The target is a bacterial Imm33-like domain-containing protein.

Target sequence: MQDQQRAVCLQVGAPNVGCNLHQKVGISRNVKEGLRPLNGLRIQPEGDTTGWYIWAGEVFFEASDFFVPLHVVHLADWAPLVIPYLGLPPGWRFLLTEHYEDVWEDRELLKQVEKDLFRSVR

Starting nanobody, numbered sequentially like the target: QVQLVESGGGSVQAGGSLRLSCAASGRTSGALAMAWFRQAPGKERENVAVIFLYSGDTYYAESVKGRFTISRDNAKNTVYLQMNSLKPEDTAVYYCAAIQYPFVSYDSPDGYDYWGQGTQVTVSS

Predicted structure:
Amino acid sequence: MQDQQRAVCLQVGAPNVGCNLHQKVGISRNVKEGLRPLNGLRIQPEGDTTGWYIWAGEVFFEASDFFVPLHVVHLADWAPLVIPYLGLPPGWRFLLTEHYEDVWEDRELLKQVEKDLFRSVR
Amino acid sequence: QVQLVESGGGSVQAGGSLRLSCAASGRTSGALAMAWFRQAPGKERENVAVIFLYSGDTYYAESVKGRFTISRDNAKNTVYLQMNSLKPEDTAVYYCAAIQYPFVSYDSPDGYDYWGQGTQVTVSS
Repeated sequence: MQDQQRAVCLQVGAPNVGCNLHQKVGISRNVKEGLRPLNGLRIQPEGDTTGWYIWAGEVFFEASDFFVPLHVVHLADWAPLVIPYLGLPPGWRFLLTEHYEDVWEDRELLKQVEKDLFRSVR
Repeated sequence: QVQLVESGGGSVQAGGSLRLSCAASGRTSGALAMAWFRQAPGKERENVAVIFLYSGDTYYAESVKGRFTISRDNAKNTVYLQMNSLKPEDTAVYYCAAIQYPFVSYDSPDGYDYWGQGTQVTVSS
């Protein structure tokens, strides 16, 4: 919801850059399983991506297919909790549960590309 | 964005104990796990212990199980390694490390995004 996205960006002092419903996030399957906490980070968009990567819990992945593509319009089915934060620009992160919220800027993300997030395979 | 500073290293006789500390500063809430690694001269850096910061779950290398304990002080953003029953083969530089970004393995150095400068532990016979 765009009003919530505007409110979060104002609260943290970030510009609201929006998030196109027809573009994609990278999201782990364990998000749909209801695992917590929900982590998100946004890198510079490339192609039809928003730059968002979203995953759940602390257990990390063995394979390059840990993140799967999902159109933003379907995020409400997987993780409605993240929707208010999607307007945050590249370089921002969140950590969420139903009872906890942390949102912060991580400028190291501005040096990252999609491939770097998968380089730590095995 | 995260700085890690180890302390507590030193020399001790075999059978003794030491407690290492790793003070984290900067943006610590994004950290997913913290760990201790060690590197002896001429050897590869190896995982010693890991703590997952949300769940509190811990993992240990087989060579230190039952002798070493990793723990965390949430109020001070500090992780500890209590090392008991020390042996000469525990002699190494001990490094604190943190995971900030998703990766494949928590027991490999390649998965760690931030590292401390290291603290020397020397165990004499």

However plausible they look, all the structures and binding effects below were computed, not measured.

## Trial 1: position 106

With lysine in place of the binder's Tyr106, in CDR3, computed binding went up. The tyrosine had no lasting contact, whereas the lysine lay against target Phe60, as its long hydrocarbon stem allows. Binder Asp113 also gained a salt bridge to target Lys115, and either contact may have helped. Lys106 was kept.

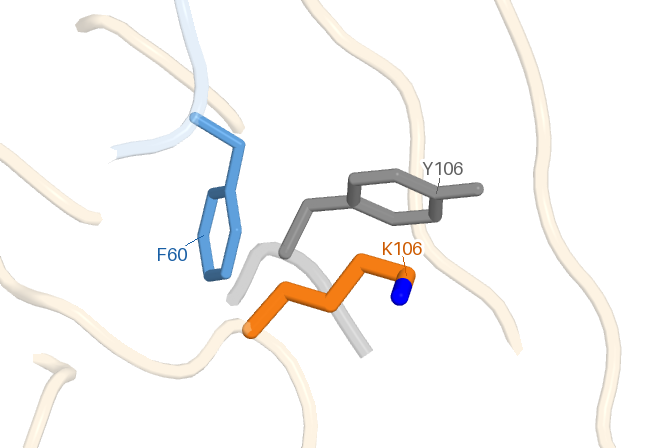
Lysine in place of Tyr106 near target Phe60, with the old side chain gray, the new one orange and target residues blue. These views use one predicted model apiece and draw its polar contacts as dashes; the text follows the consensus of the predictions, so the two can differ.

## Trial 2: position 114

Threonine in place of CDR3's Tyr114 came out behind in the prediction. The tyrosine had only grazed target Glu108, and threonine made no stable contact. Binder Tyr101 traded packing on target Asp106 for Leu41, while binder Val104 and Lys106 left target Phe61 and Phe60, respectively. The ring may have been supporting the loop, and it stayed.

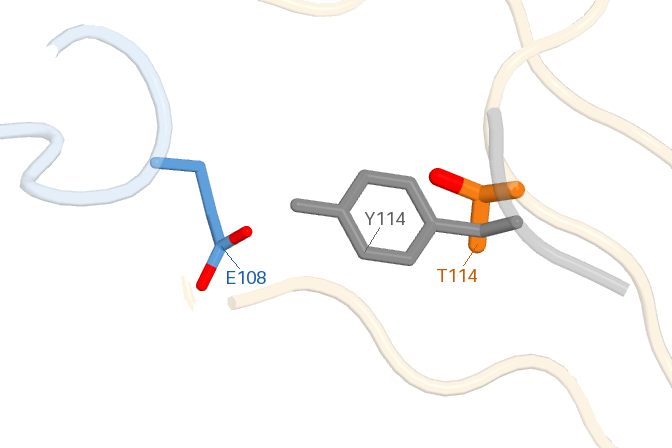
Threonine in place of Tyr114, with target Glu108.

## Trial 3: positions 52 and 53

Tyrosine in place of Phe52 and glutamine in place of Leu53, both in CDR2, together ranked higher. Position 52 still packed against target Glu58 but exchanged Phe60 for Phe61, and position 53 only brushed Glu58 before and after. Binder Tyr54 and Val104 lost contact with target Arg36 and Phe61, respectively. The contacts did not explain the gain, and neither substitution could be credited alone. Both were carried forward.

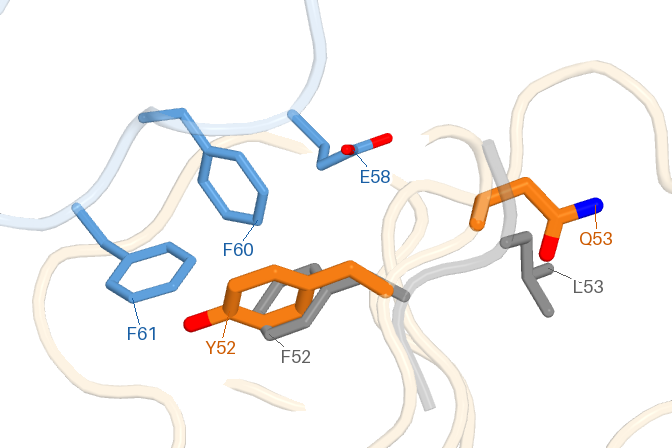
Tyrosine in place of Phe52 and glutamine in place of Leu53, with target Glu58, Phe60 and Phe61.

## Trial 4: position 102

Aspartate in place of CDR3's Pro102 ranked far lower than the best design so far. Proline had nestled against target Trp55, Phe60 and Phe67, and the variant could not be placed reliably on the target. A charge is probably costly to bury among these rings, and the loop also lost proline's rigidity.

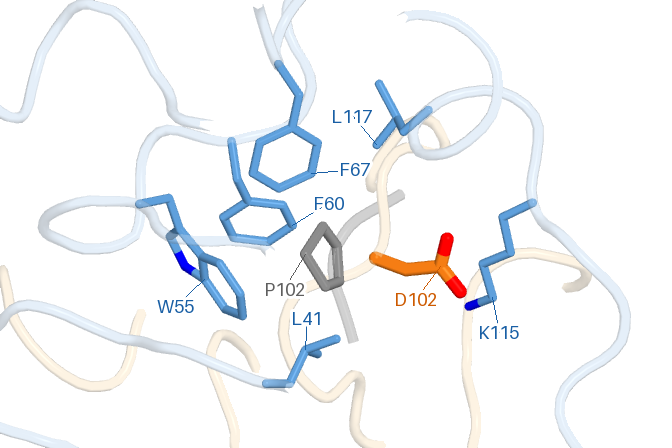
Aspartate in place of Pro102, overlaid on the earlier pose, with target Trp55, Phe60 and Phe67.

## Trial 5: positions 27 and 101

Computed binding fell sharply with leucine in place of CDR1's Arg27 and alanine in place of CDR3's Tyr101. Arginine had formed a salt bridge with target Asp102 and rested on Trp104. Tyrosine had hydrogen-bonded to target Asp106 and packed against it and Leu109. Neither replacement could supply those polar bonds, and no dependable pose emerged, though the blame could not be divided. Both originals remained.

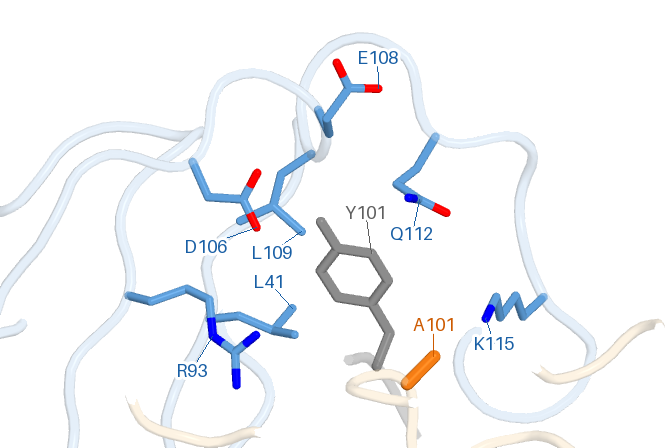
Alanine in place of Tyr101, overlaid on the earlier pose, with target Asp106 and Leu109.

## Trial 6: position 102

Arginine in place of the binder's Pro102 came out far behind in the prediction. Proline's fit against target Trp55, Phe60 and Phe67 again gave way to an uncertain pose. With both charges faring badly, this patch seemed to suit a compact, nonpolar residue, or the backbone shape that proline imposes.

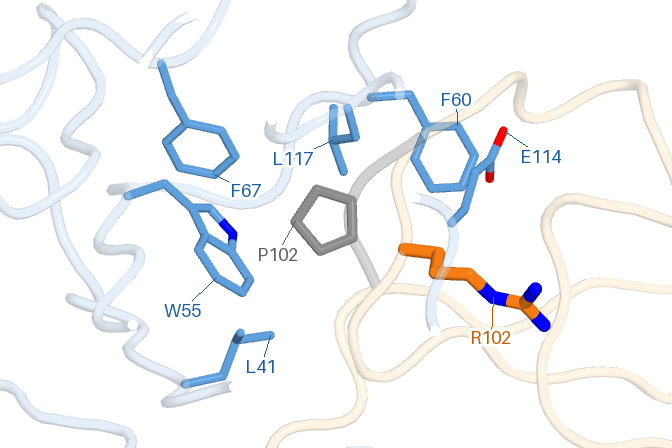
Arginine in place of Pro102, with target Trp55, Phe60 and Phe67.

## Trial 7: position 52

Leucine in place of the binder's Tyr52 raised computed binding. Tyrosine had touched target Glu58 and Phe61, while leucine held only Glu58, and binder Pro102 gained packing on target Val59. An aromatic ring was evidently unnecessary here, and the smaller side chain may have let the neighboring loops settle closer. This became the best design so far.

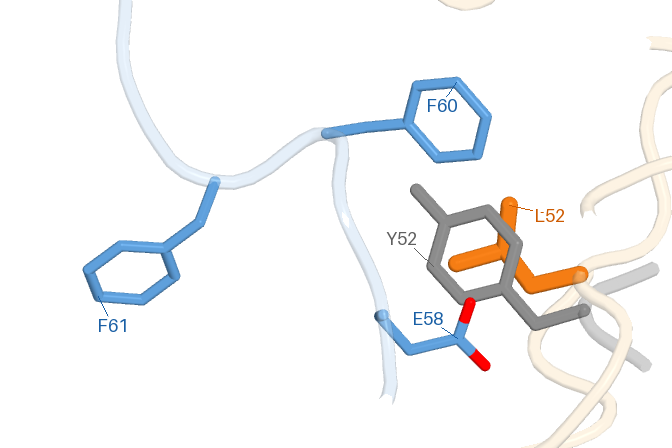
Leucine in place of Tyr52, with target Glu58, Phe60 and Phe61.

## Trial 8: positions 27 and 29

A CDR1 variant with isoleucine in place of Arg27 and arginine in place of Ser29 ranked much lower. Isoleucine kept neither of Arg27's contacts, with target Asp102 and Trp104. Arg29 took over both, replacing serine's hydrogen bond to Asp102 with a salt bridge.

Farther away, binder Tyr59 gained target Phe60, but binder Tyr54 lost Asn39 and Gly57, and Pro102 lost Val59. Moving the arginine may have shifted the whole binder. The pair was dropped.

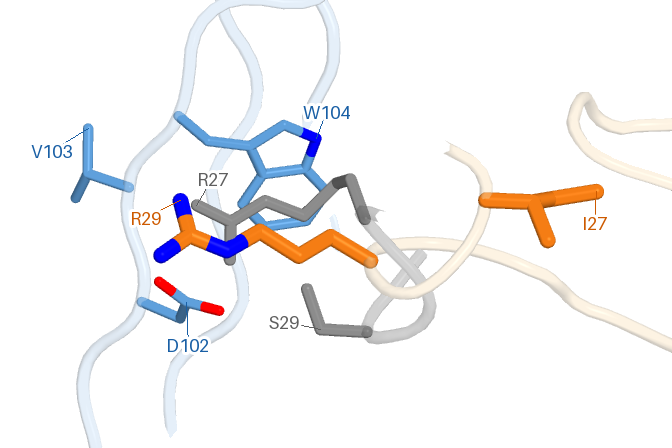
Isoleucine in place of Arg27 and arginine in place of Ser29, with target Asp102 and Trp104.

## Trial 9: position 113

With serine in place of CDR3's Asp113, computed binding dropped steeply. Aspartate had been in only marginal contact with target Lys115, and serine had no persistent partner. Binder Tyr54 lost target Asn39 and Gly57, and Tyr101 slid from target Asp106 to Leu41. New contacts from binder Gln53 to target Glu58 and from Lys106 to Phe60 did not compensate. The negative charge may have helped orient the loop toward Lys115, so more could depend on it than its light contact suggested. Asp113 stayed.

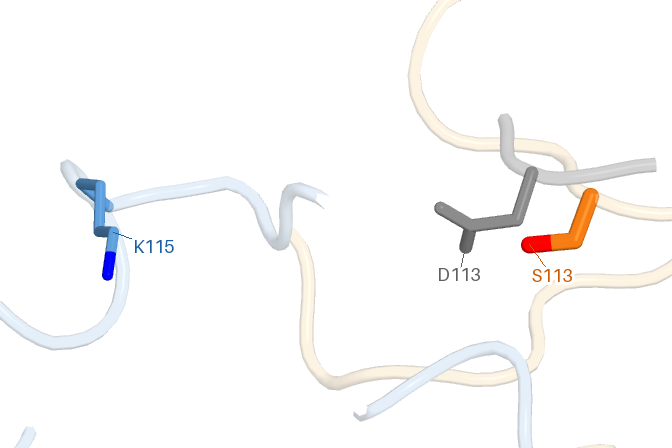
Serine in place of Asp113, with target Lys115.

## Trial 10: position 55

The design with isoleucine in place of CDR2's Ser55 ranked lower. The backbone hydrogen bond to target Glu58 survived, but serine's side-chain bond was replaced by packing. Although binder Pro102 gained target Leu41, the glutamate appeared to prefer a hydroxyl partner to a hydrocarbon. Serine was retained.

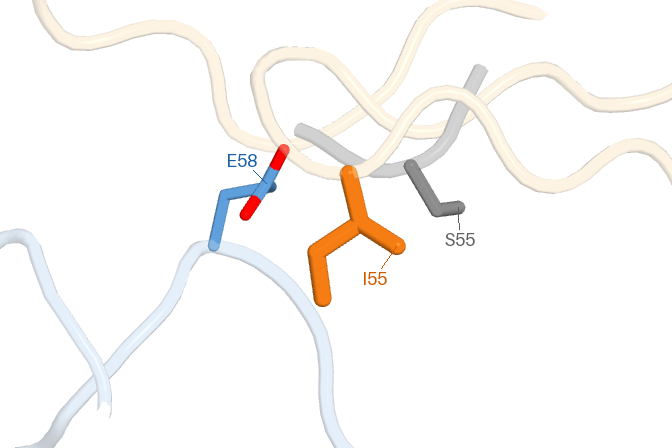
Isoleucine in place of Ser55, with target Glu58.

## Trial 11: positions 102 and 103

Glutamate in place of Pro102 and tryptophan in place of Phe103, both in CDR3, finished far behind in the prediction. Proline had been packed among target Trp55, Val59, Phe67 and Phe118, while phenylalanine skimmed Val59, Lys115 and Leu117. The variant had no convincing pose. Another charge at 102 could account for that, leaving tryptophan's own effect unknown. Neither was kept.

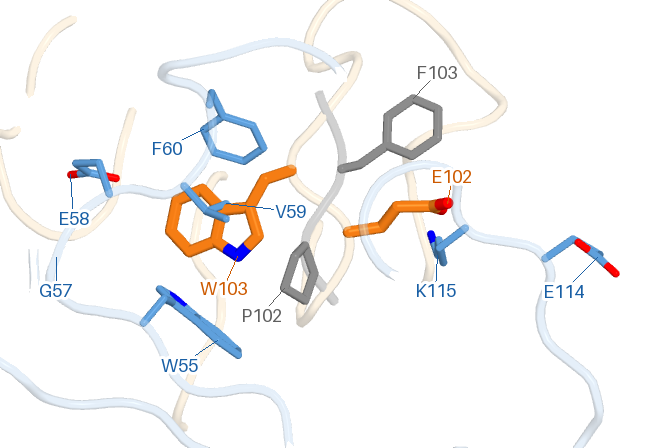
Glutamate in place of Pro102 and tryptophan in place of Phe103, overlaid on the earlier pose, with target Trp55, Val59 and Lys115.

## Trial 12: positions 32 and 111

Histidine in place of CDR1's Leu32, combined with leucine in place of CDR3's Gly111, sent computed binding far down. Leu32 had leaned on target Trp55, Gly111 had no regular contact, and the variant's placement was unreliable. A polar ring may fit poorly against Trp55, or the loop may need glycine's flexibility. The trial could not separate these, and both were discarded.

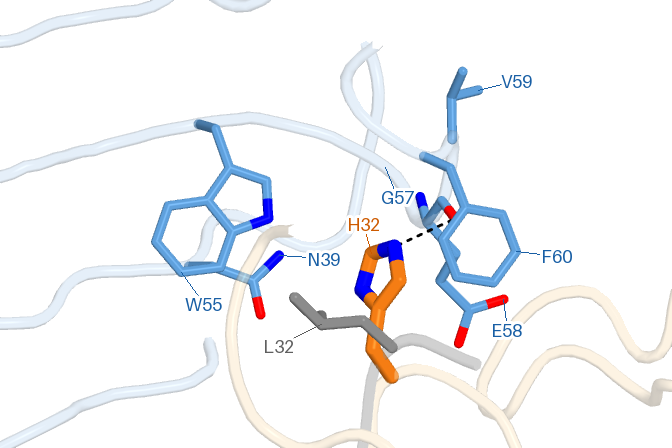
Histidine in place of Leu32, with target Trp55 and the loop from Gly57 to Phe60.

## Trial 13: position 31

Asparagine in place of CDR1's Ala31 came out ahead in the prediction. Neither residue made a sustained contact with the target, so the contacts offered no explanation. An effect on the loop's shape was one possibility. Asn31 was carried forward.

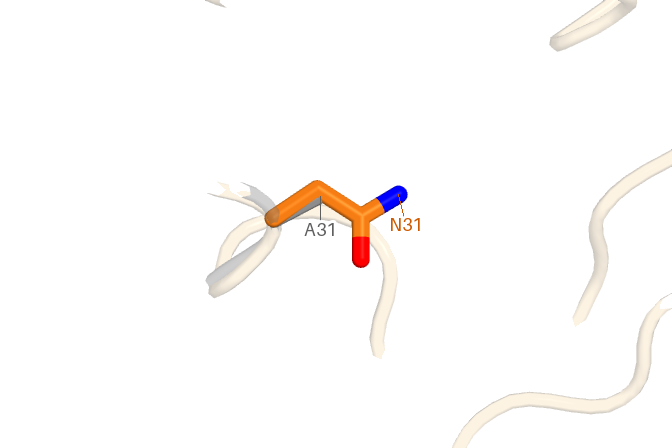
Asparagine in place of Ala31, with no target residue close enough to be drawn.

## Trial 14: positions 102 and 113

Isoleucine in place of Pro102 and serine in place of Asp113 put this CDR3 variant far lower in the ranking. Proline had sat against target Trp55, Val59, Phe67 and Phe118, and aspartate had by now a salt bridge to Lys115. No trustworthy pose remained. Because serine at 113 had already been costly alone, this did not show whether isoleucine could stand in for proline. Both originals stayed.

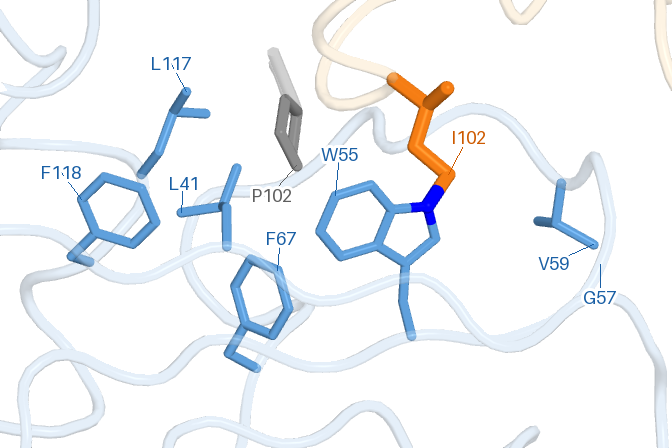
Isoleucine in place of Pro102, with target Trp55, Val59, Phe67 and Phe118.

## Trial 15: position 27

Serine in place of the binder's Arg27 lowered computed binding greatly. At this stage arginine packed on target Trp104 without its earlier salt bridge, and serine lost that contact. Binder Gln53 gained a backbone hydrogen bond to target Glu58, but Tyr54 again lost Asn39 and Gly57. Arginine's long, positively charged side chain probably steadied the pose against the indole ring, consistent with the earlier variants carrying leucine or isoleucine here. Arg27 was retained.

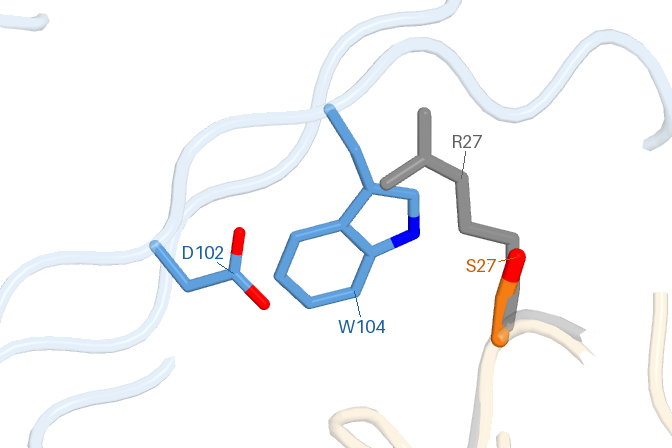
Serine in place of Arg27, with target Asp102 and Trp104.

## What the target wants

The best design overall came from trial 13, with asparagine in place of Ala31, leucine in place of Phe52, glutamine in place of Leu53 and lysine in place of Tyr106. It ranked far higher than the start, and its interface was predicted with confidence.

Final sequence: QVQLVESGGGSVQAGGSLRLSCAASGRTSGNLAMAWFRQAPGKERENVAVILQYSGDTYYAESVKGRFTISRDNAKNTVYLQMNSLKPEDTAVYYCAAIQYPFVSKDSPDGYDYWGQGTQVTVSS

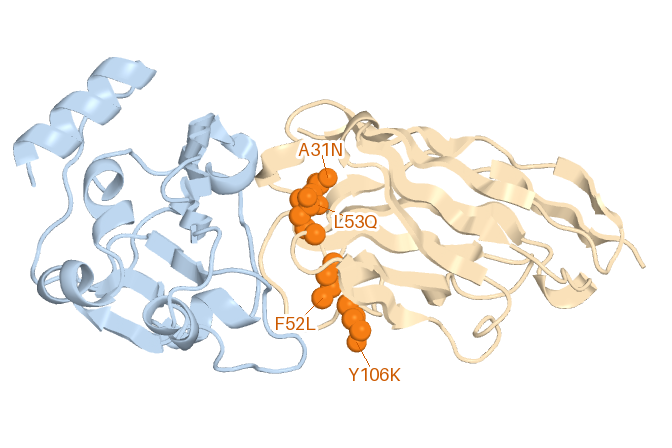
The final complex, with the target pale blue, the binder pale orange and side chains that differ from the start as orange spheres.

In CDR3, the predictions favored compact, rigid Pro102 against target Trp55, Val59, Phe67 and Phe118, and acidic Asp113 opposite Lys115. Binder Tyr101 offered a ring and a hydroxyl to target Leu109 and Asp106, while Gln100 and Val104 made backbone hydrogen bonds to Arg93 and Glu62. Target Phe61 was covered by the hydrocarbon parts of binder Leu52, Ile99 and Lys106.

In CDR1, they favored long, cationic Arg27 on target Trp104, alongside Ser29 bonded to Asp102 and nonpolar Leu32 on Trp55. In CDR2, they favored leucine over tyrosine at 52 and a small hydrogen-bond donor at 55, both facing target Glu58. Binder Tyr54 was never varied, but its contacts with target Asn39 and Gly57 vanished in several of the large losses.

The predictions argued most strongly against a charge at binder position 102 or the removal of Arg27 or Asp113, and more mildly against isoleucine at 55 or threonine at 114.